# Minibinder variants against shikimate kinase

The target was shikimate kinase from *Helicobacter pylori*.

Target sequence: MQHLVLIGFMGSGKSSLAQELGLALKLEVLDTDMIISERVGLSVREIFEELGEDNFRMFEKNLIDELKTLKTPHVISTGGGIVMHENLKGLGTTFYLKMDFETLIKRLNQKEREKRPLLNNLTQAKELFEKRQALYEKNASFIIDARGGLNNSLKQVLQFIA

Starting minibinder sequence: SSDEALQEMFALIDEVAWSEDESEENRERLKERGRRMYPRLSPENMEKVKKKLREALRRQKERGGTRRDPLKRARNEVYNYFFKEIGKLQ

A model of the two together, with the target as the first chain:
Amino acid sequence: MQHLVLIGFMGSGKSSLAQELGLALKLEVLDTDMIISERVGLSVREIFEELGEDNFRMFEKNLIDELKTLKTPHVISTGGGIVMHENLKGLGTTFYLKMDFETLIKRLNQKEREKRPLLNNLTQAKELFEKRQALYEKNASFIIDARGGLNNSLKQVLQFIA
Amino acid sequence: SSDEALQEMFALIDEVAWSEDESEENRERLKERGRRMYPRLSPENMEKVKKKLREALRRQKERGGTRRDPLKRARNEVYNYFFKEIGKLQ
């Protein structure tokens, strides 16, 4: 069995699904953002602000190569930008947790103190969403409809790997 | 001693900061020197190495130059390798 790799936007439920898959399949769970954050000693946000996005992407690329050397299958939850790396190919079976832009924006607004998305920020967010969606679909072995919640996503993944 | 390895690691990190050799051969030599030091570092001194590495990456970001500068990329590759070895999964 290859690694089970979860991809998708922040807010799509990757971390929660990874934990449930790990329990259901008796597999260890890894989170790429958490590994990078612990190694560097900074949160992902702090890494972007203090060290820059280029260094974060180098940490990601190096981690993907390292994960390919693991001897046992894992469930791997990834950051939203992991699909920017060509070396993601061959890491494992990828599941894209697909969610519509409007639902993702509602989740992001609930997590931020500002409840009013700016029009300019929404335009940029939608452009990013559309670009990333194409990358997620290109890299996905399977597409999961994440709108139905965690248990629904879990059922879909388990059906695909049965 | 661990303090001797710490001083050697700090010197290596400083040497990387000013390296003008972007070759794969040089990057591998620098990485190998770091690999030799990690077993000699106490957990406390390893945290000092992580702090020094973060400072080195900040300085590379602040130094300017052209985007995708091959020397900057080569230096950062070596620094990123040192972080990986600190937290190696296996």
């Amino acid at each position: 069995m290859q690694h089970l790799v979860l991809i998708g936007f922040m807010g799509s439920g990757k971390s929660s699904l990874a934990q449930e898959l790990g329990l259901a399949l008796k597999l260890e769970v890894l989170d790429t953002d958490m590994i990078i954050s612990e190694r560097v000693g900074l949160s992902v946000r702090e890494i972007f602000e203090e060290l820059g996005e280029d260094n974060f992407r180098m940490f990601e690329k190096n981690l993907i190569d390292e994960l390919k050397t693991l001897k046992t299958p894992h469930v791997i939850s990834t950051g939203g930008g992991i699909v920017m790396h060509e070396n993601l190919k061959g890491l494992g079976t990828t599941f894209y947790l697909k969610m519509d832009f409007e639902t993702l924006i509602k989740r992001l607004n609930q997590k931020e103190r500002e409840k009013r998305p700016l029009l300019n920020n929404l335009t940029q967010a939608k452009e990013l969403f559309e670009k990333r969606q194409a990358l997620y679909e290109k890299n996905a072995s399977f597409i999961i409809d994440a709108r139905g919640g965690l248990n629904n996503s879990l059922k879909q993944v388990l059906q695909f790997i049965a | 001693s661990s303090d001797e390895a710490l001083q050697e690691m700090f010197a290596l990190i400083d040497e990387v900061a000013w390296s003008e050799d972007e070759s794969e051969e040089n990057r591998e030599r620098l990485k190998e020197r770091g690999r030799r030091m990690y077993p000699r570092l106490s957990p406390e001194n390893m945290e000092k190495v992580k702090k020094k590495l973060r400072e080195a990456l900040r300085r590379q970001k602040e130094r300017g130059g052209t985007r995708r500068d091959p020397l900057k990329r080569a230096r950062n590759e070596v620094y990123n390798y040192f972080f990986k070895e600190i937290g190696k999964l296996q």

All the structures and outcomes here came from a structure prediction model, not from measurement, and real binding may differ.

## K84R, L89Q and Q90R

We begin at the binder's C-terminal end with K84R, L89Q and Q90R, a design that was disfavored by the calculation. Binder L89, on helix 4, had rested against target E66 and L70, with a backbone hydrogen bond to E66. Glutamine in its place found no lasting partner.

Both arginines formed salt bridges, binder R84 with target E66 and binder R90 with target E38, although position 90 gave up its contact with target L70. New charge pairs were therefore no guarantee of a better design, and the starting binder remained the parent sequence.

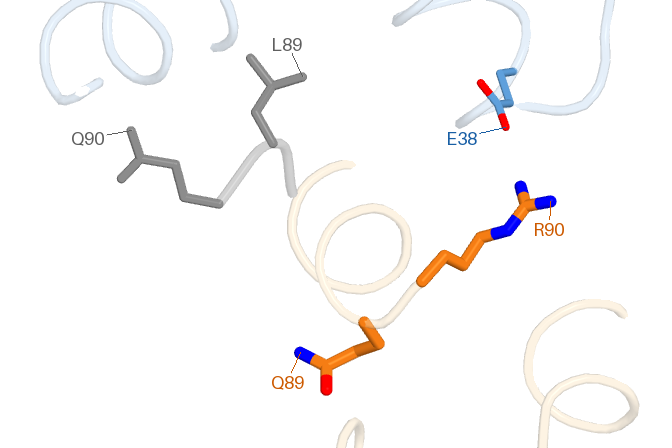
L89Q and Q90R near target E38, with the parent binder laid onto the new pose, old side chains in gray, new ones in orange and the target residue in blue. In every panel, a dashed line is a polar contact in that particular model; the text follows the consensus of the predictions, so the two can differ.

## L89R and Q90L

With L89R and Q90L, computed binding went down sharply. In the parent sequence, both positions had touched target L70, but now the model could not place the binder reliably. Putting a charged arginine where leucine had met a nonpolar neighbor may have contributed, although there were no trustworthy new contacts to check that against. Neither swap was kept.

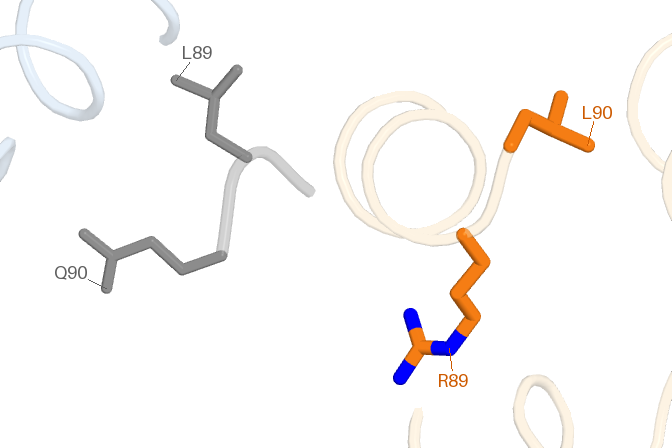
L89R and Q90L, with the parent binder laid onto the new pose and no target residue near enough to draw.

## K61H and N80I

The next design paired K61H on helix 3 with N80I on helix 4, and the modelled interface deteriorated severely. Binder K61 had lain along target L51 and G52 and hydrogen-bonded to the backbone of target E49. Binder N80 had sat against target M58 and F59, with hydrogen bonds to target N55 and the F59 backbone.

After the swaps, no dependable arrangement of the complex emerged. Histidine lacks lysine's reach, and isoleucine's side chain cannot form hydrogen bonds, so either could have been responsible. Both were dropped.

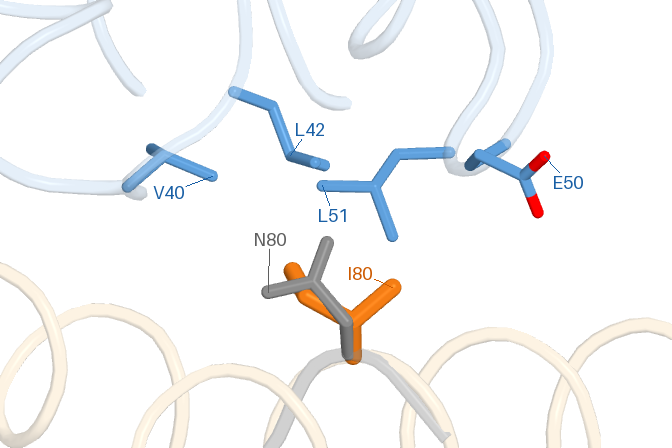
N80I with target V40, L42, E50 and L51, the parent binder overlaid on the new pose.

## N80V, G87A and L89Q

Combining N80V, G87A and L89Q on helix 4 sent computed binding down. The binder docked differently, with V80 against target L51, whereas the asparagine had engaged target N55, M58 and F59. Binder A87 touched target R39 and F59 but lacked the glycine's backbone hydrogen bond to R39, and binder Q89 again held on to nothing steadily.

Because the whole pose changed, we cannot pin the loss on one swap. The parent sequence stayed as it was.

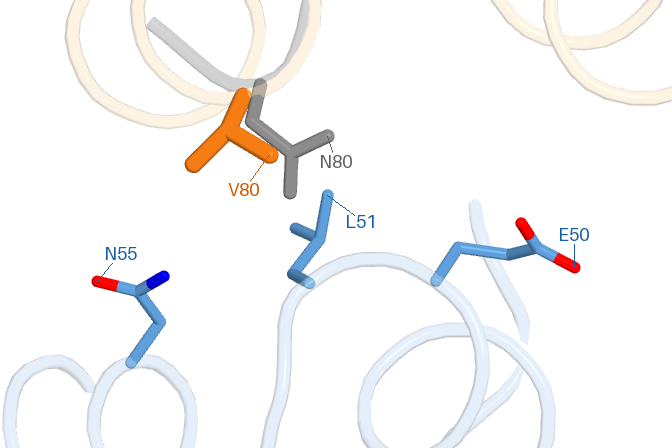
N80V with target E50, L51 and N55, the parent binder overlaid on the new pose.

## K88R, L89H and Q90R

Back at the tail, K88R, L89H and Q90R left computed binding essentially unchanged. Binder K88 had only grazed target R39 and E66, and neither R88 nor H89 kept a persistent contact. Binder R90 left target L70 for target E38, forming a salt bridge and a hydrogen bond to its backbone.

Notice that the contacts of binder L89 were lost here at no net cost, which suggests that the leucine was dispensable or that the gains offset its loss. These swaps were not carried forward.

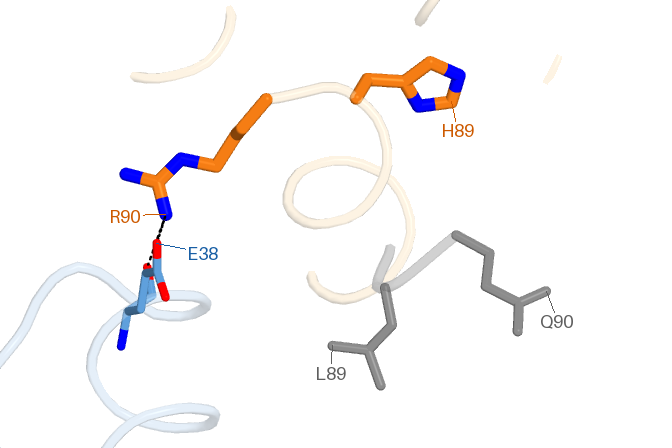
L89H and Q90R beside target E38, with the parent binder superimposed on the new pose.

## K61N and N80F

The design carrying K61N and N80F was strongly favored by the calculation. At binder position 80, asparagine's hydrogen bonds gave way to an aromatic ring lying against target N55, M58 and F59. Methionine and phenylalanine offer a nonpolar surface that such a ring can cover well.

Meanwhile, the shorter binder N61 replaced the lysine's contacts with hydrogen bonds to target N55 and the backbone of target L51, so N55 still had a polar partner. Binder L57 also gained contact with target F59. Better nonpolar burial with hydrogen bonding preserved was a plausible explanation, though this design did not separate the swaps. Both entered the parent sequence.

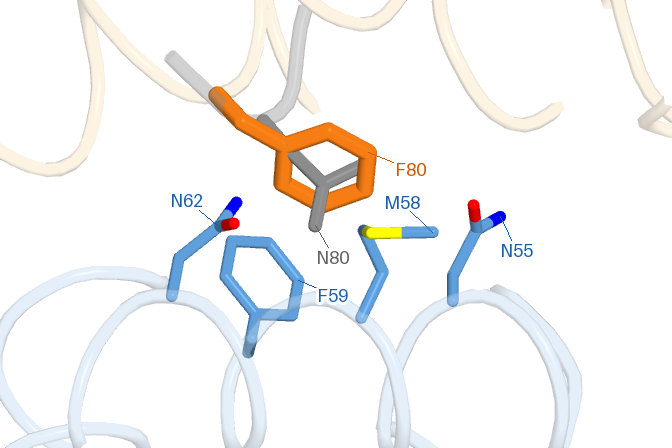
N80F among target N55, M58, F59 and N62.

## N61H

On its own, N61H made no appreciable difference to computed binding. The histidine kept the hydrogen bond to the backbone of target L51 and also leaned on that residue, but lost the bond to target N55. Elsewhere, binder R68 formed a salt bridge with target D54.

Histidine was thus tolerated here, which points toward N80I as the trouble in the earlier K61H design, although the background differed. The parent sequence kept N61.

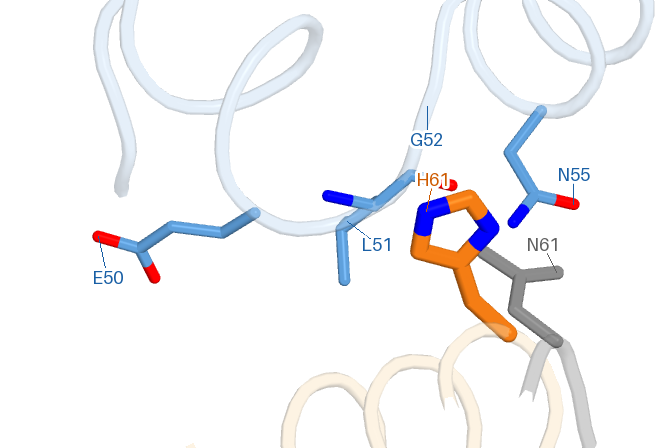
N61H beside target E50, L51, G52 and N55.

## F80V

Computed binding went down with the single swap F80V. Valine still reached target M58 and F59 but no longer touched target N55, and on helix 3, binder K50 lost its contacts with target E38 and R39.

This comparison isolated position 80 and showed that a nonpolar side chain alone did not match the ring. The small, branched valine probably covered less of the target, and it is also less suited to a helix. F80 stayed.

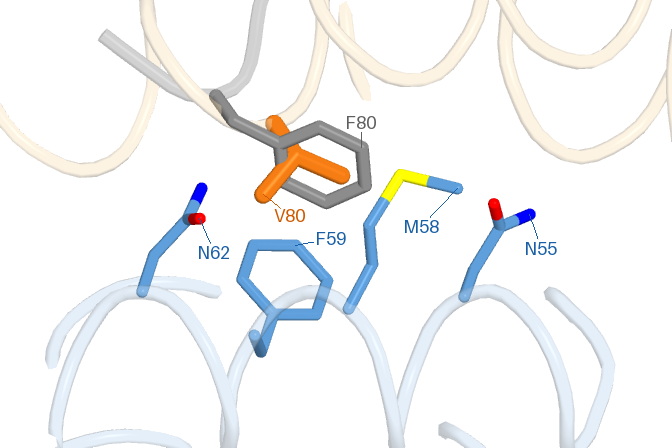
F80V among target N55, M58, F59 and N62.

## N76F

One turn earlier on helix 4 came N76F, and the modelled interface improved. In the parent sequence, binder N76 had no consistent contact, whereas phenylalanine settled against target N55, M58, F59 and N62.

The binder shifted as well. Its N61 lost the hydrogen bonds to target L51 and N55, while binder Q60 and the backbone of binder L57 took up bonding to N55. The gain likely came from extending aromatic cover over the same nonpolar patch. F76 joined the parent sequence.

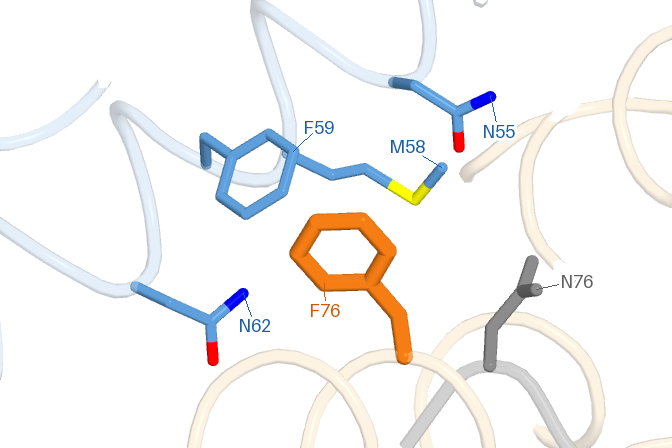
N76F with target N55, M58, F59 and N62.

## R58V and N61I

When R58V and N61I were made together on helix 3, computed binding fell steeply. Binder R58 had formed a salt bridge with target E50, and both original residues had touched target L51. The variant had no reliable docking arrangement.

Valine could not supply that salt bridge, and both new side chains were beta-branched, which may have strained the helix. These remain inferences, but adding nonpolar residues evidently did not help everywhere. R58 and N61 were retained.

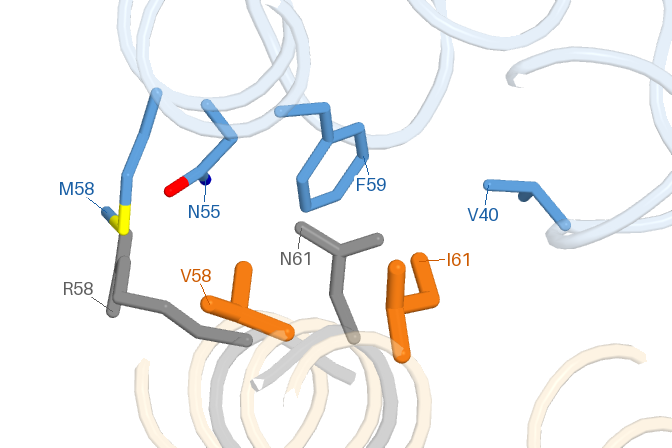
R58V and N61I with target V40, N55, M58 and F59, the parent binder laid onto the new pose.

## R67M and K84R

The calculation was roughly indifferent to R67M with K84R. Binder R67, in the loop between helices 3 and 4, had lain against target D54, R57 and M58, forming a salt bridge with D54. Methionine kept only the M58 contact. Binder R84 touched target R39 and E66 just as the lysine had.

Binder R73 gained contact with target M58, while the salt bridge from binder R58 to target E50 disappeared. The contacts do not readily explain why these losses cost so little. The parent sequence was unchanged.

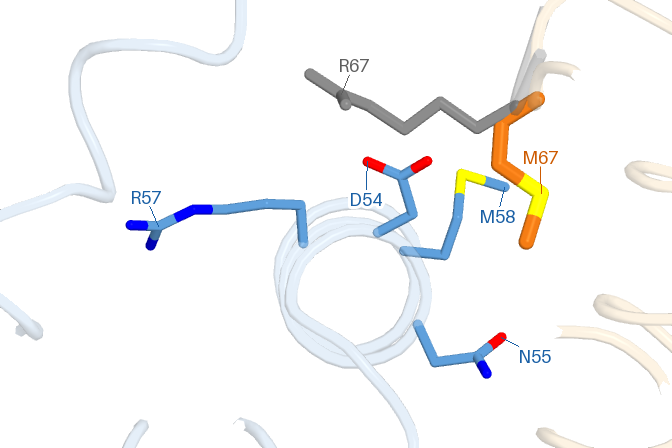
R67M near target D54, N55, R57 and M58.

## Y38I, R67M and K72F

Computed binding went up for the design with Y38I, R67M and K72F. Binder K72, on helix 4, had only brushed target M58, whereas phenylalanine lay against both M58 and target D54. Binder M67 touched target R57 and M58 and had a backbone hydrogen bond to D54 in place of the arginine's salt bridge. Binder position 38, on helix 2, had no regular contact before or after.

It is tempting to credit the new ring, since R67M had just been part of a neutral design, but no variant isolated it. All three swaps passed into the parent sequence.

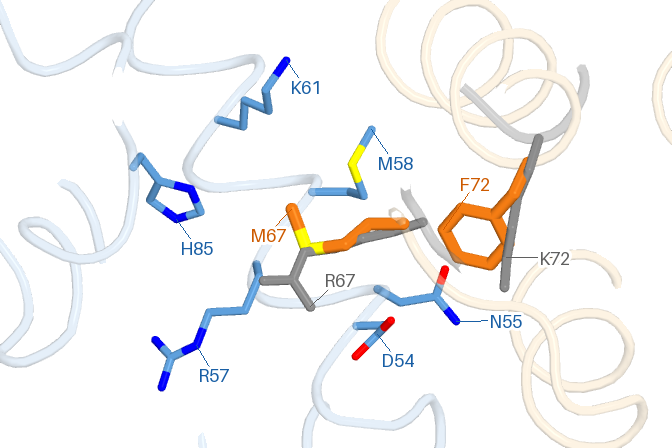
R67M and K72F with target D54, N55, R57, M58, K61 and H85.

## F80S

The single swap F80S was heavily disfavored by the calculation. In this parent sequence, binder F80 had nestled against target F59, N62 and L63. With serine there, the model no longer settled on a convincing complex.

A small polar side chain presumably left that surface uncovered, and the rings at binder positions 72 and 76 did not compensate. Together with F80V, this argued for a large nonpolar residue at position 80, and the phenylalanine was kept.

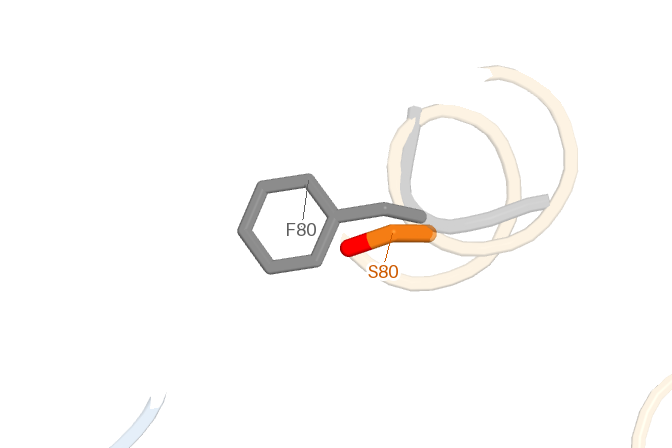
F80S, with the parent binder overlaid on the new pose and no target residue within drawing distance.

## T66G, M67A and F76N

With T66G, M67A and F76N, computed binding held about level. Binder position 66 only skimmed target D54 either way. Binder A67 preserved the backbone hydrogen bond to D54 and the contact with target M58, though not that with target R57.

Binder N76 now hydrogen-bonded to target N55 and N62 while touching target M58 and F59, and binder F72 gained contact with N55. Recall that phenylalanine had outperformed asparagine at position 76 earlier. Perhaps, with F72 present, asparagine was positioned to make up the difference through polar contacts, although the loop swaps complicate that reading. The parent sequence was retained.

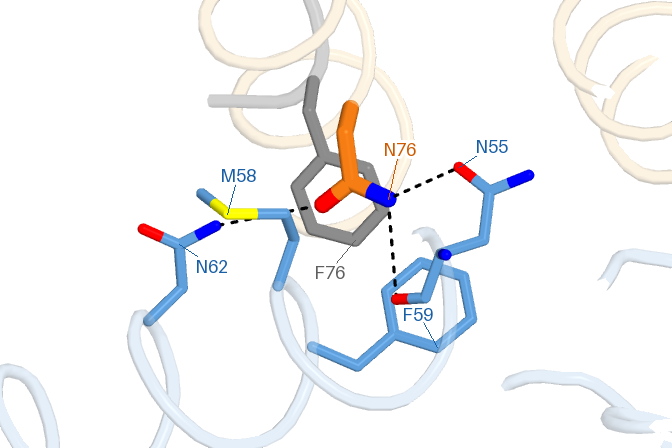
F76N among target N55, M58, F59 and N62.

## F72T, F83W and K84R

The modelled interface deteriorated with F72T, F83W and K84R, all on helix 4. Binder T72 still touched target M58 but lost target D54, and binder R73 lost its contact with M58. Binder W83 kept the phenylalanine's contacts with target R39, V40 and F59 and added a hydrogen bond to the R39 backbone. Binder R84 added a salt bridge with target E66.

Losing the ring at position 72 may have outweighed those polar gains, though the bulkier tryptophan could also have carried a cost. None of these swaps was adopted.

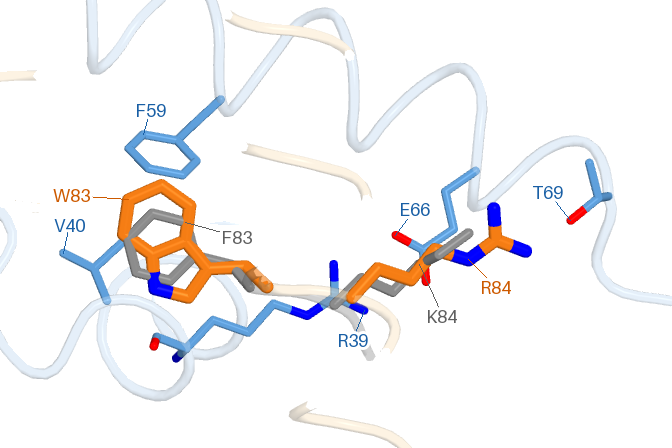
F83W and K84R with target R39, V40, F59, E66 and T69.

## Y38I, K61N, R67M, K72F, N76F and N80F together

The best design overall carried Y38I, K61N, R67M, K72F, N76F and N80F. The calculation favored it over the starting sequence by a wide margin, and its interface was predicted with confidence.

Final sequence: SSDEALQEMFALIDEVAWSEDESEENRERLKERGRRMIPRLSPENMEKVKKKLREALRRQNERGGTMRDPLFRARFEVYFYFFKEIGKLQ

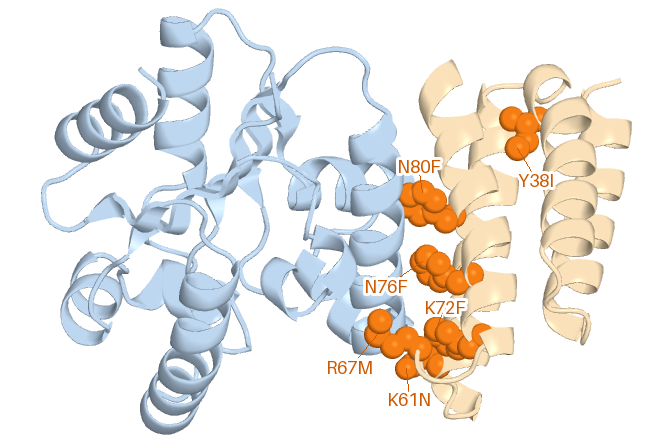
The whole final complex, with the target in pale blue, the binder in pale orange and the side chains that differ from the start as orange spheres.

So what did this target want? Above all, the predictions favored aromatic side chains along binder helix 4, covering the surface around target M58 and F59. The clearest case was binder F80, where valine was worse and serine far worse. Binder F76 helped when introduced alone, although asparagine was tolerated in a later combination, and the support for binder F72 came only from grouped swaps. Farther along, binder F83 covered target R39, V40 and F59, and binder K84 lay against target R39 and E66.

On helix 3, the favored design set nonpolar L57 against target L51 and F59, flanked by polar residues. Binder K50 and R54 hydrogen-bonded to the target backbone at R39 and V40, binder R58 paired with target E50, and binder position 61 accepted asparagine or histidine. In the binder's loop, position 67 tolerated several kinds of side chain.

The predictions argued against shrinking binder position 80, against replacing positions 58 and 61 together with branched nonpolar residues, and against the tail pair L89R and Q90L. Extra salt bridges brought no dependable gain in computed binding, whereas every improvement included a new phenylalanine beside target M58.